Mutating a minibinder against valacyclovir hydrolase-like protein

The target is a valacyclovir hydrolase-like protein from Ixodidae, possibly a single domain of it: MLKCLKNAKKQLGHKKYNVLGWSDGANTGMILAATYPERIEKLVAFGGNSYIEDIDVQLLEATRNVEQWSKRMREPMEALYGPERFQKLWWDYCDFYKRLLHNQGGDVCRAELAKIRCPTLIVHGGKDPLVTPEHPAYLLRHIALSKLCVIPEGKHNLHLKFPDDFNKLVTDFILG

The starting design is a 64-residue minibinder: MKYKNIYGDEVVDVIEKKIGKNVVVYEFKNRKTADALGIDSEKEYAYVYDDKIDKVKKYKLIER

Folding the sequences together gives this model.
């Protein structure tokens, strides 16, 4: 089971939550919003996908050897987990993608999308090497109250490389 | 920008709207906005949802 989750926000004094999810955290956020529509006020999903196909597995497999990552990408994960544990976690993640495709037809949360009732902001990095533009197109069509914004030079870590643009976009969406 | 389905004859016309310094939205020029649309960063391919088959189809740039 892959668990690359990013922040879920809780607003003090409210019984509803705003959820911000990145990558697999976006997929988890979509499942949460579909499962608990009365508890989720707004959803922000970036770098997510509701299914995978052969190309998605191939793109992730290319990242298997973390020693080939840039130091900027690798070092924060190694600081958090240690180098040996990080490499094993990443191997397990790549293997999970293969099993998901082989055993479950690659479905992640397609059926959940139609159950999402809350306003949803989808943000896509135009140069994301792991998530092709087909995935945000599919999300946009199946999440009724959704909007797609693109940062054309953004990669998978678009919130880290374009923090001012990303933070403004998200803040305007949440507070609007 | 015009894009043609890589396996068929359908052509779509797409507009890029800038809504921030580094933030854009892509829209169909002459179609209802219900169809989902994605564009790669090089603008070589468009990804268009087809509700008849519940799949996203790939289109190649043929005209800027």

Every structure and outcome here comes from computation, with nothing measured in an assay.

Problem: Would I19L/S41G disrupt the starting design's binding to the target?

Solution: No, predicted binding improves, and this becomes the working design. Binder Gly41 keeps serine's backbone hydrogen bond with target Gly126 but gives up its packing there and against Lys127, which now forms a salt bridge with binder Glu42. Leu19, like isoleucine, only grazes target Cys149. Glycine may let the loop adjust, though neither mutation is tested alone.

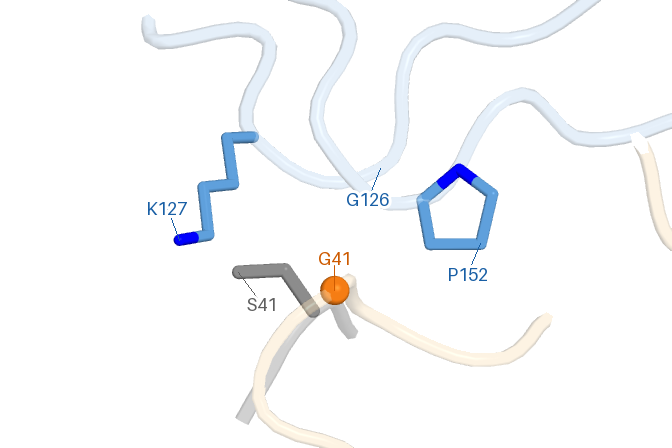
S41G beside target Gly126, Lys127 and Pro152, with the old side chain in gray, the new in orange and target residues in blue. Each close-up shows one of several predicted models, with close polar atoms joined by dashes; the text follows the consensus of the predictions, so the two can differ.

Problem: Is binding better after D40E/Y47V, or not?

Solution: It is predicted to be far worse. Binder Tyr47 rests against target Pro133 and Glu134, while Asp40 hardly reaches the target. The variant cannot be placed reliably. Losing the broad aromatic ring is a plausible cause, but the mutations are not separated.

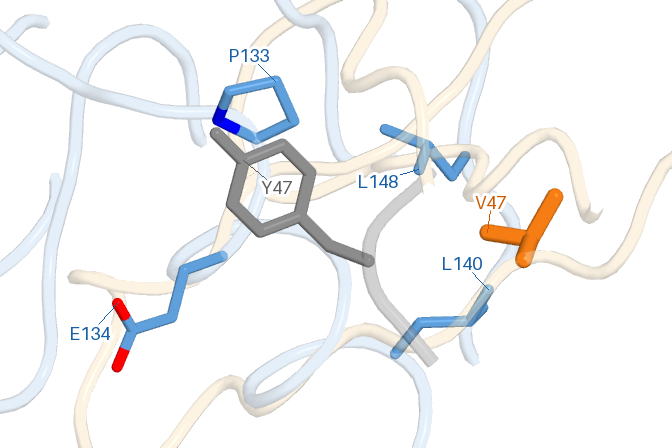
Y47V laid onto the earlier design's pose, near target Pro133 and Glu134.

Problem: Is V24H a gain, a loss or neutral for binding?

Solution: A large predicted loss. Binder Val24 makes a backbone hydrogen bond with target Val150 and packs against both that residue and Pro152. Histidine keeps the bond and the proline contact but loses the packing on Val150, suggesting that a compact, nonpolar side chain fits this strand pairing better.

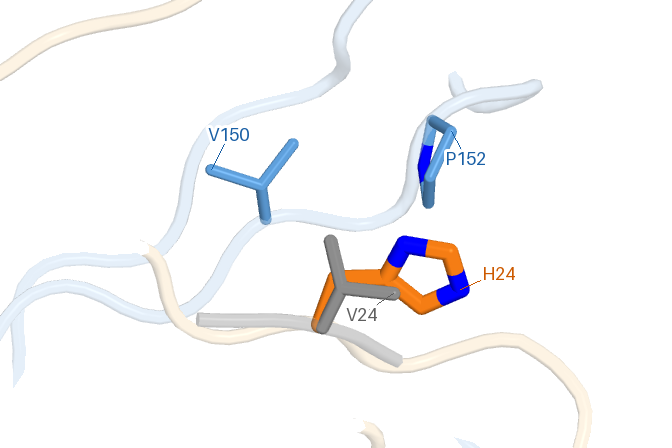
V24H beside target Val150 and Pro152.

Problem: How does V23W/V24F alter the interaction with the target?

Solution: The modelled interaction is greatly diminished. Binder Val23 lies against target Leu169, and Val24 against target Val150 and Pro152. With two aromatics there, no dependable pose emerges. Both replacements are hydrophobic, so their bulk or shape is the likelier trouble.

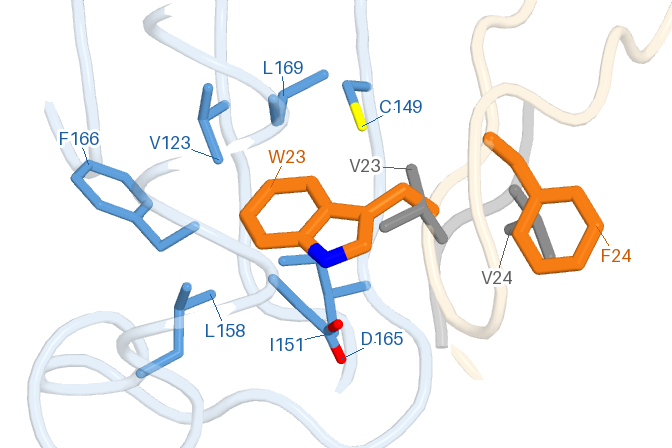
V23W/V24F among target Cys149, Ile151, Phe166 and Leu169.

Problem: Is L19F likely to make the binder stickier?

Solution: No, it is predicted to be much less sticky. Binder Leu19 only brushes target Cys149, yet phenylalanine leaves the binder's placement uncertain. So faint a contact does not explain the loss; the ring might crowd the binder's own fold.

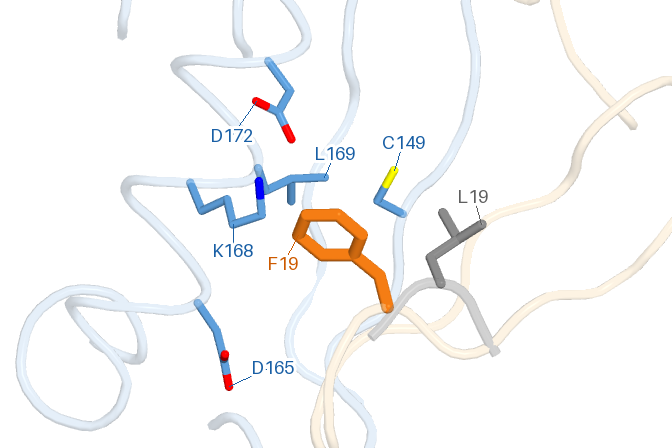
L19F near target Cys149, Lys168 and Leu169.

Problem: Does V25T compromise binding relative to the working design?

Solution: No, it is a predicted improvement and is carried forward. Binder Val25 skims target Leu148 and Cys149, whereas Thr25 settles against Cys149. Threonine keeps the branched shape that suits a strand, and the closer fit may account for the gain. No hydrogen bond to the target appears for its hydroxyl.

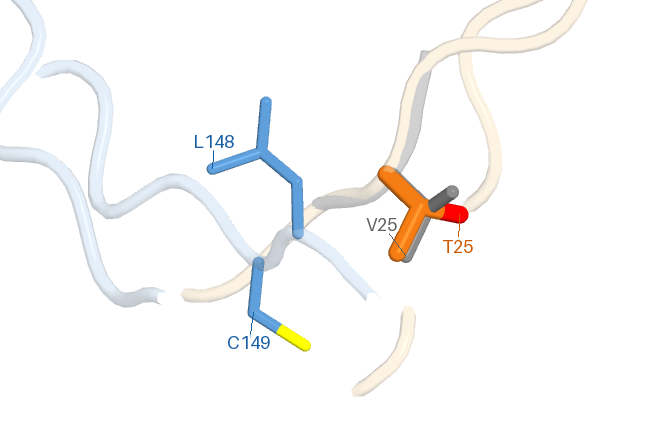
V25T beside target Leu148 and Cys149.

Problem: Would G38R disrupt binding?

Solution: Yes, predicted binding is severely disrupted. Binder Gly38 lightly touches target Pro133 and Ala137, while arginine finds no lasting partner. Elsewhere, binder Asp51 gains a salt bridge with target Arg141 and binder Val56 meets target Ala137, without rescuing the design. The long, charged side chain probably does not fit against this helix.

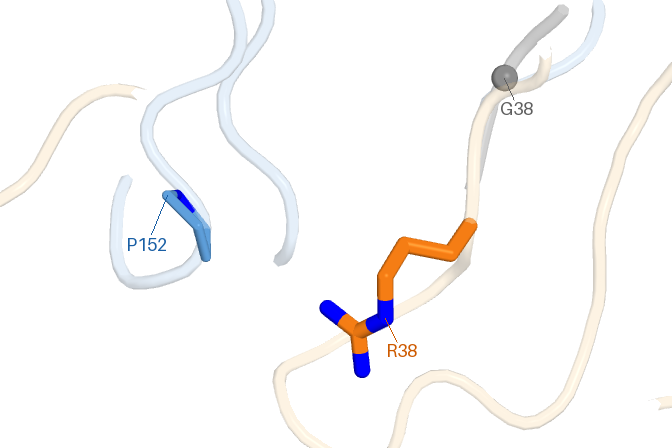
G38R with the old binder laid onto the new pose, showing target Pro152.

Problem: Is binding better after E42Q?

Solution: No, it is computed to be worse. Binder Glu42 forms a salt bridge with target Lys127; glutamine, similar in size but neutral, holds no steady contact. The negative charge appears to matter, and a new bridge from binder Asp51 to target Arg141 does not make up for it.

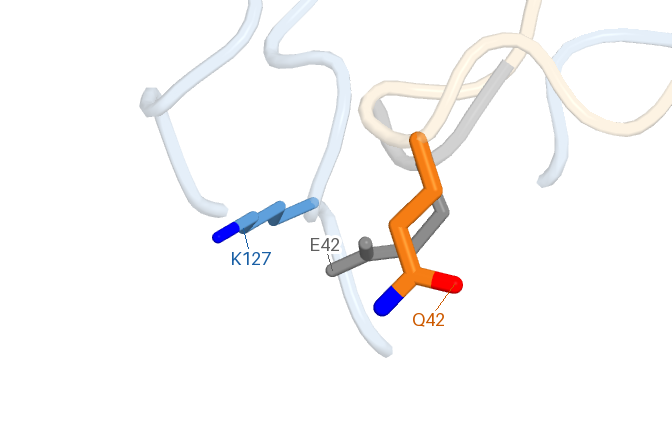
E42Q beside target Lys127.

Problem: Does N22S/V23R/Y49E count as gain, loss or neutral?

Solution: Loss, and a large one in the prediction. Binder Asn22 hydrogen-bonds to target Asp165 and leans on Phe162, while binder Val23 covers target Leu169. Binder Tyr49 lies against target Tyr138, Arg141 and His142, hydrogen-bonding to the last. The variant has no trustworthy pose. Charges at two packing positions could be responsible, but this step cannot divide the blame.

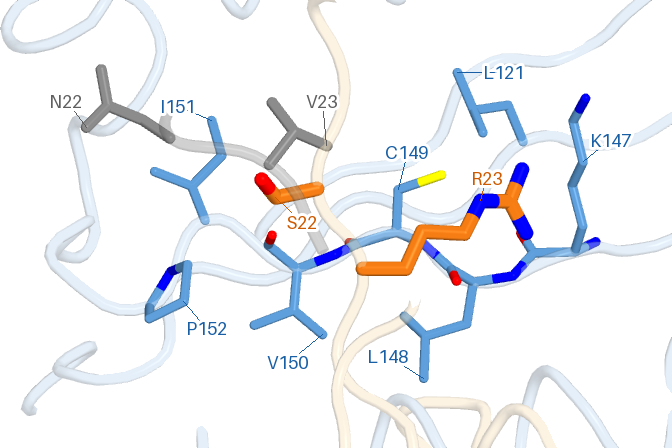
N22S/V23R laid onto the earlier design's pose, along target Lys147 to Pro152.

Problem: What does Y26R/E42A do to the interaction?

Solution: The predicted interaction is diminished. Binder Tyr26 presses on target Val150, whereas arginine only grazes that residue and Pro152. Binder Ala42 cannot keep the salt bridge with target Lys127. That echoes E42Q, so the cost of Y26R itself remains unclear.

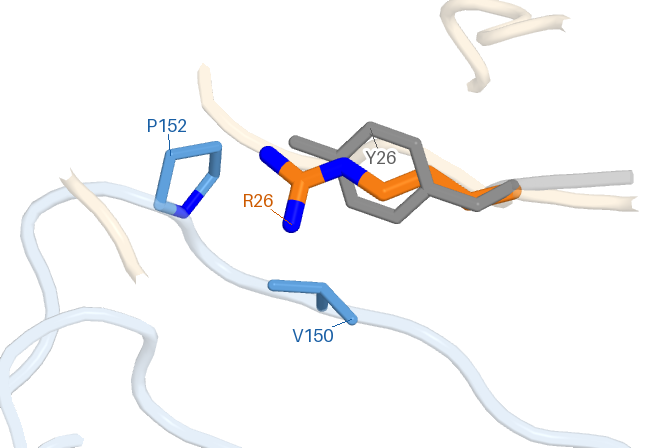
Y26R beside target Val150 and Pro152.

Problem: Is Y49E on its own likely to make the binder stickier?

Solution: No, far weaker binding is expected. With binder Tyr49 gone from target Tyr138, Arg141 and His142, the complex cannot be modelled with confidence. Glutamate might seem a natural partner for the arginine, but this patch apparently prefers a broad ring. This mutation alone suffices for a large loss, though that does not clear its earlier companions, N22S and V23R.

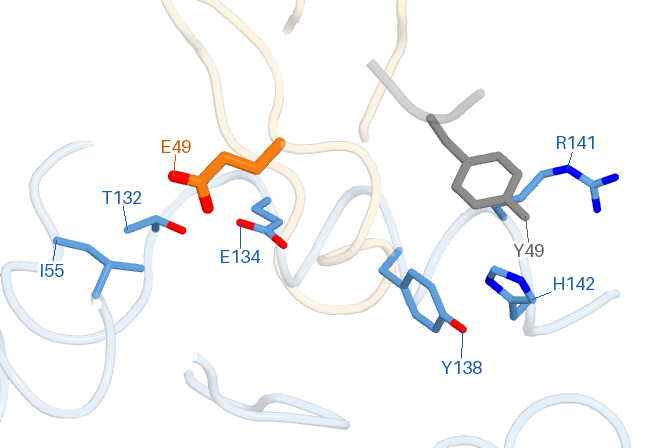
Y49E laid onto the earlier design's pose, near target Tyr138, Arg141 and His142.

Problem: Does L37F compromise binding?

Solution: Yes, predicted binding suffers. At binder position 37, leucine and phenylalanine both make only glancing contact with target Ala137, Leu140 and Leu148. The larger side chain buys no firmer packing, and the contacts do not explain the decline.

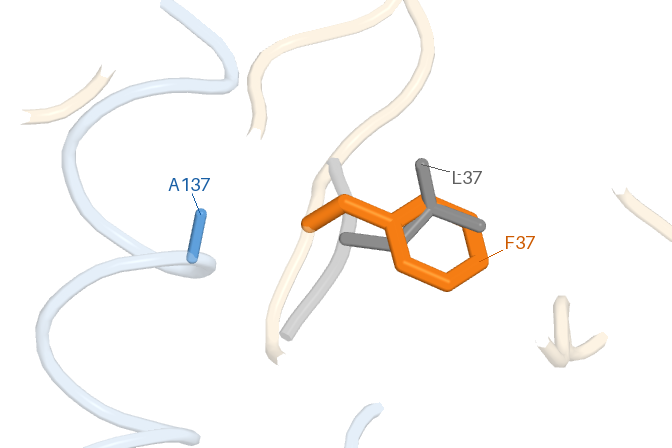
L37F beside target Ala137.

Problem: Would N22L/I39K/E42R disrupt binding?

Solution: Yes, heavily in the prediction, which yields no reliable pose. Leucine lacks the amide with which binder Asn22 can hydrogen-bond to target Asp165. Lys39 brings a charge where isoleucine brushed target Pro133, and Arg42 reverses the charge that paired with target Lys127. Repulsion there is plausible, but any of the three may contribute.

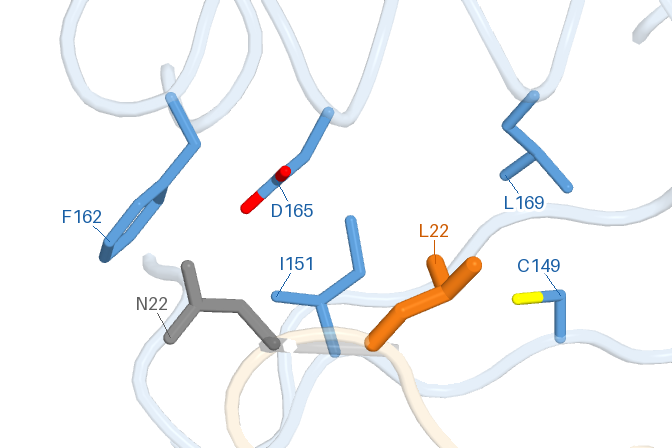
N22L near target Phe162, Asp165 and Leu169.

Problem: Is binding better after A36G, or not?

Solution: Better, yes, as computed, and Gly36 joins the working design. Binder Ala36 sits against target Ala137, Leu140 and Arg141, which glycine only skims. Reduced contact does not itself explain a gain. Removing the methyl group may let this loop relax beside the target helix.

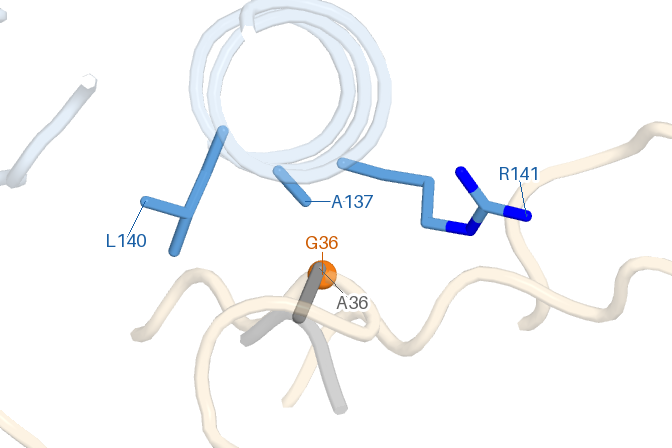
A36G beside target Ala137, Leu140 and Arg141.

Problem: Which label fits Y26Q/D35E/Y49L: gain, loss or neutral?

Solution: A large predicted loss, with the binder's position left in doubt. Two binder rings disappear, Tyr26 from target Val150 and Tyr49 from the patch around target Tyr138. Binder Asp35 has only marginal contact with target Arg141. The missing aromatics are the likelier cause, although no mutation is isolated.

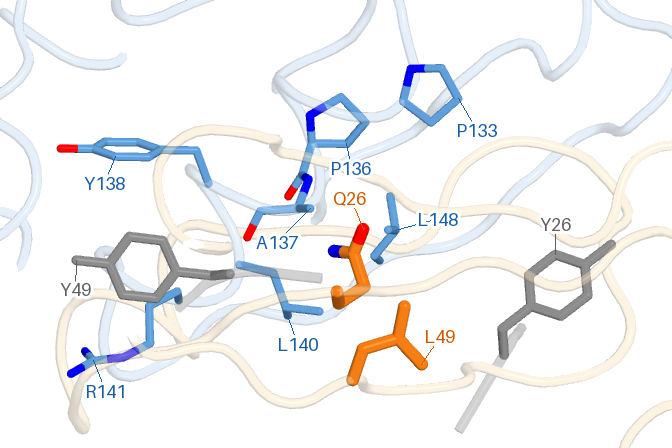
Y49L and Y26Q laid onto the earlier design's pose, with target Tyr138, Arg141 and Leu148.

Problem: How does G38A/I39V/E42D alter the interaction?

Solution: The modelled interaction is enhanced, and all three mutations are kept. Binder Ala38 packs against target Pro133 and Ala137, which glycine hardly reached, and binder Val56 also gains contact with that alanine. Val39 stays peripheral, brushing target Pro133 and Val150, while Asp42 preserves the salt bridge with target Lys127. A methyl group may fill a space too small for arginine, but the credit belongs to the set.

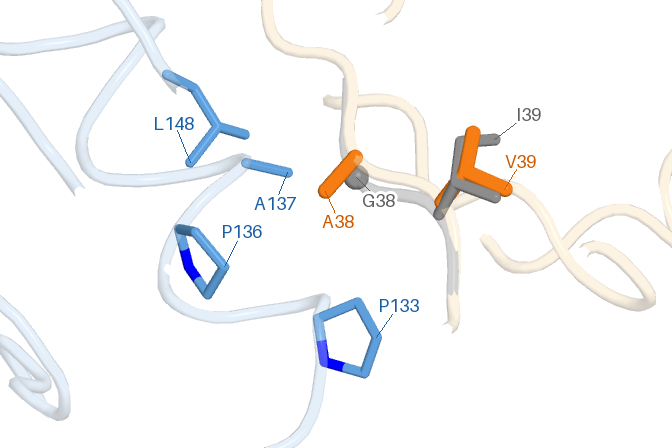
G38A/I39V near target Pro133, Pro136, Ala137 and Leu148.

Problem: Is D35T/L37F/Y49F likely to make the binder stickier?

Solution: No, it is predicted to be less sticky. Binder Phe49 keeps the packing against target Tyr138, Arg141 and His142, and tyrosine's hydrogen bond is already absent from the working design. Thr35 and Phe37 touch the target only lightly, while binder Asp51 gains a salt bridge with target Arg141. Since L37F was unfavorable alone, the decline cannot be pinned on the missing hydroxyl.

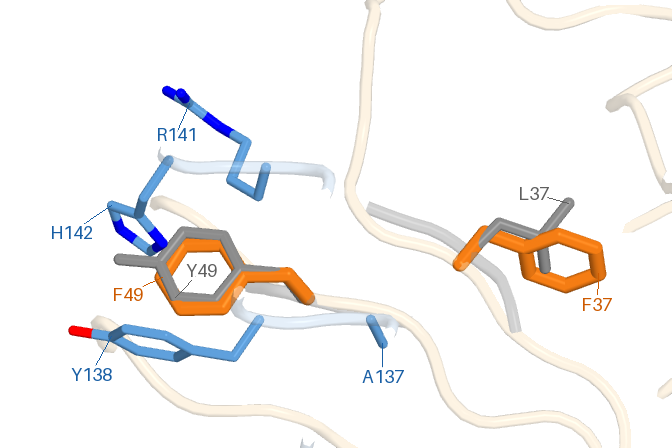
Y49F and L37F near target Ala137, Tyr138, Arg141 and His142.

The best design carries I19L/V25T/A36G/G38A/I39V/S41G/E42D and is predicted to bind far better than the start, with a confidently modelled interface: MKYKNIYGDEVVDVIEKKLGKNVVTYEFKNRKTADGLAVDGDKEYAYVYDDKIDKVKKYKLIER

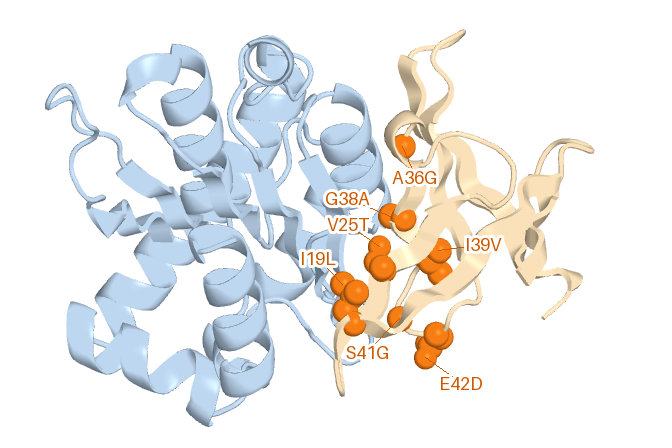
The final complex, with the target pale blue, the binder pale orange and side chains that differ from the start as orange spheres.

Along the target's strand, the predictions favor compact, branched binder residues: Val24, backbone-bonded to target Val150, with Thr25 beside it and Val23 reaching target Leu169. Flanking them, binder Asn22 hydrogen-bonds to target Asp165 and binder Tyr26 covers target Val150, though positions 22, 23 and 26 are never tested alone.

Against the target helix from Pro133 to His142, they favor aromatic rings at binder position 49 and probably 47, supported by Val56, with small residues at 36 and 38. At the target's loop, the favored design bonds the backbone of binder Gly41 to target Gly126 and offers an acidic side chain at 42 to target Lys127. The predictions argue against phenylalanine at 19 or 37, bulky rings at 24, arginine at 38, glutamate at 49 and removing the negative charge at 42.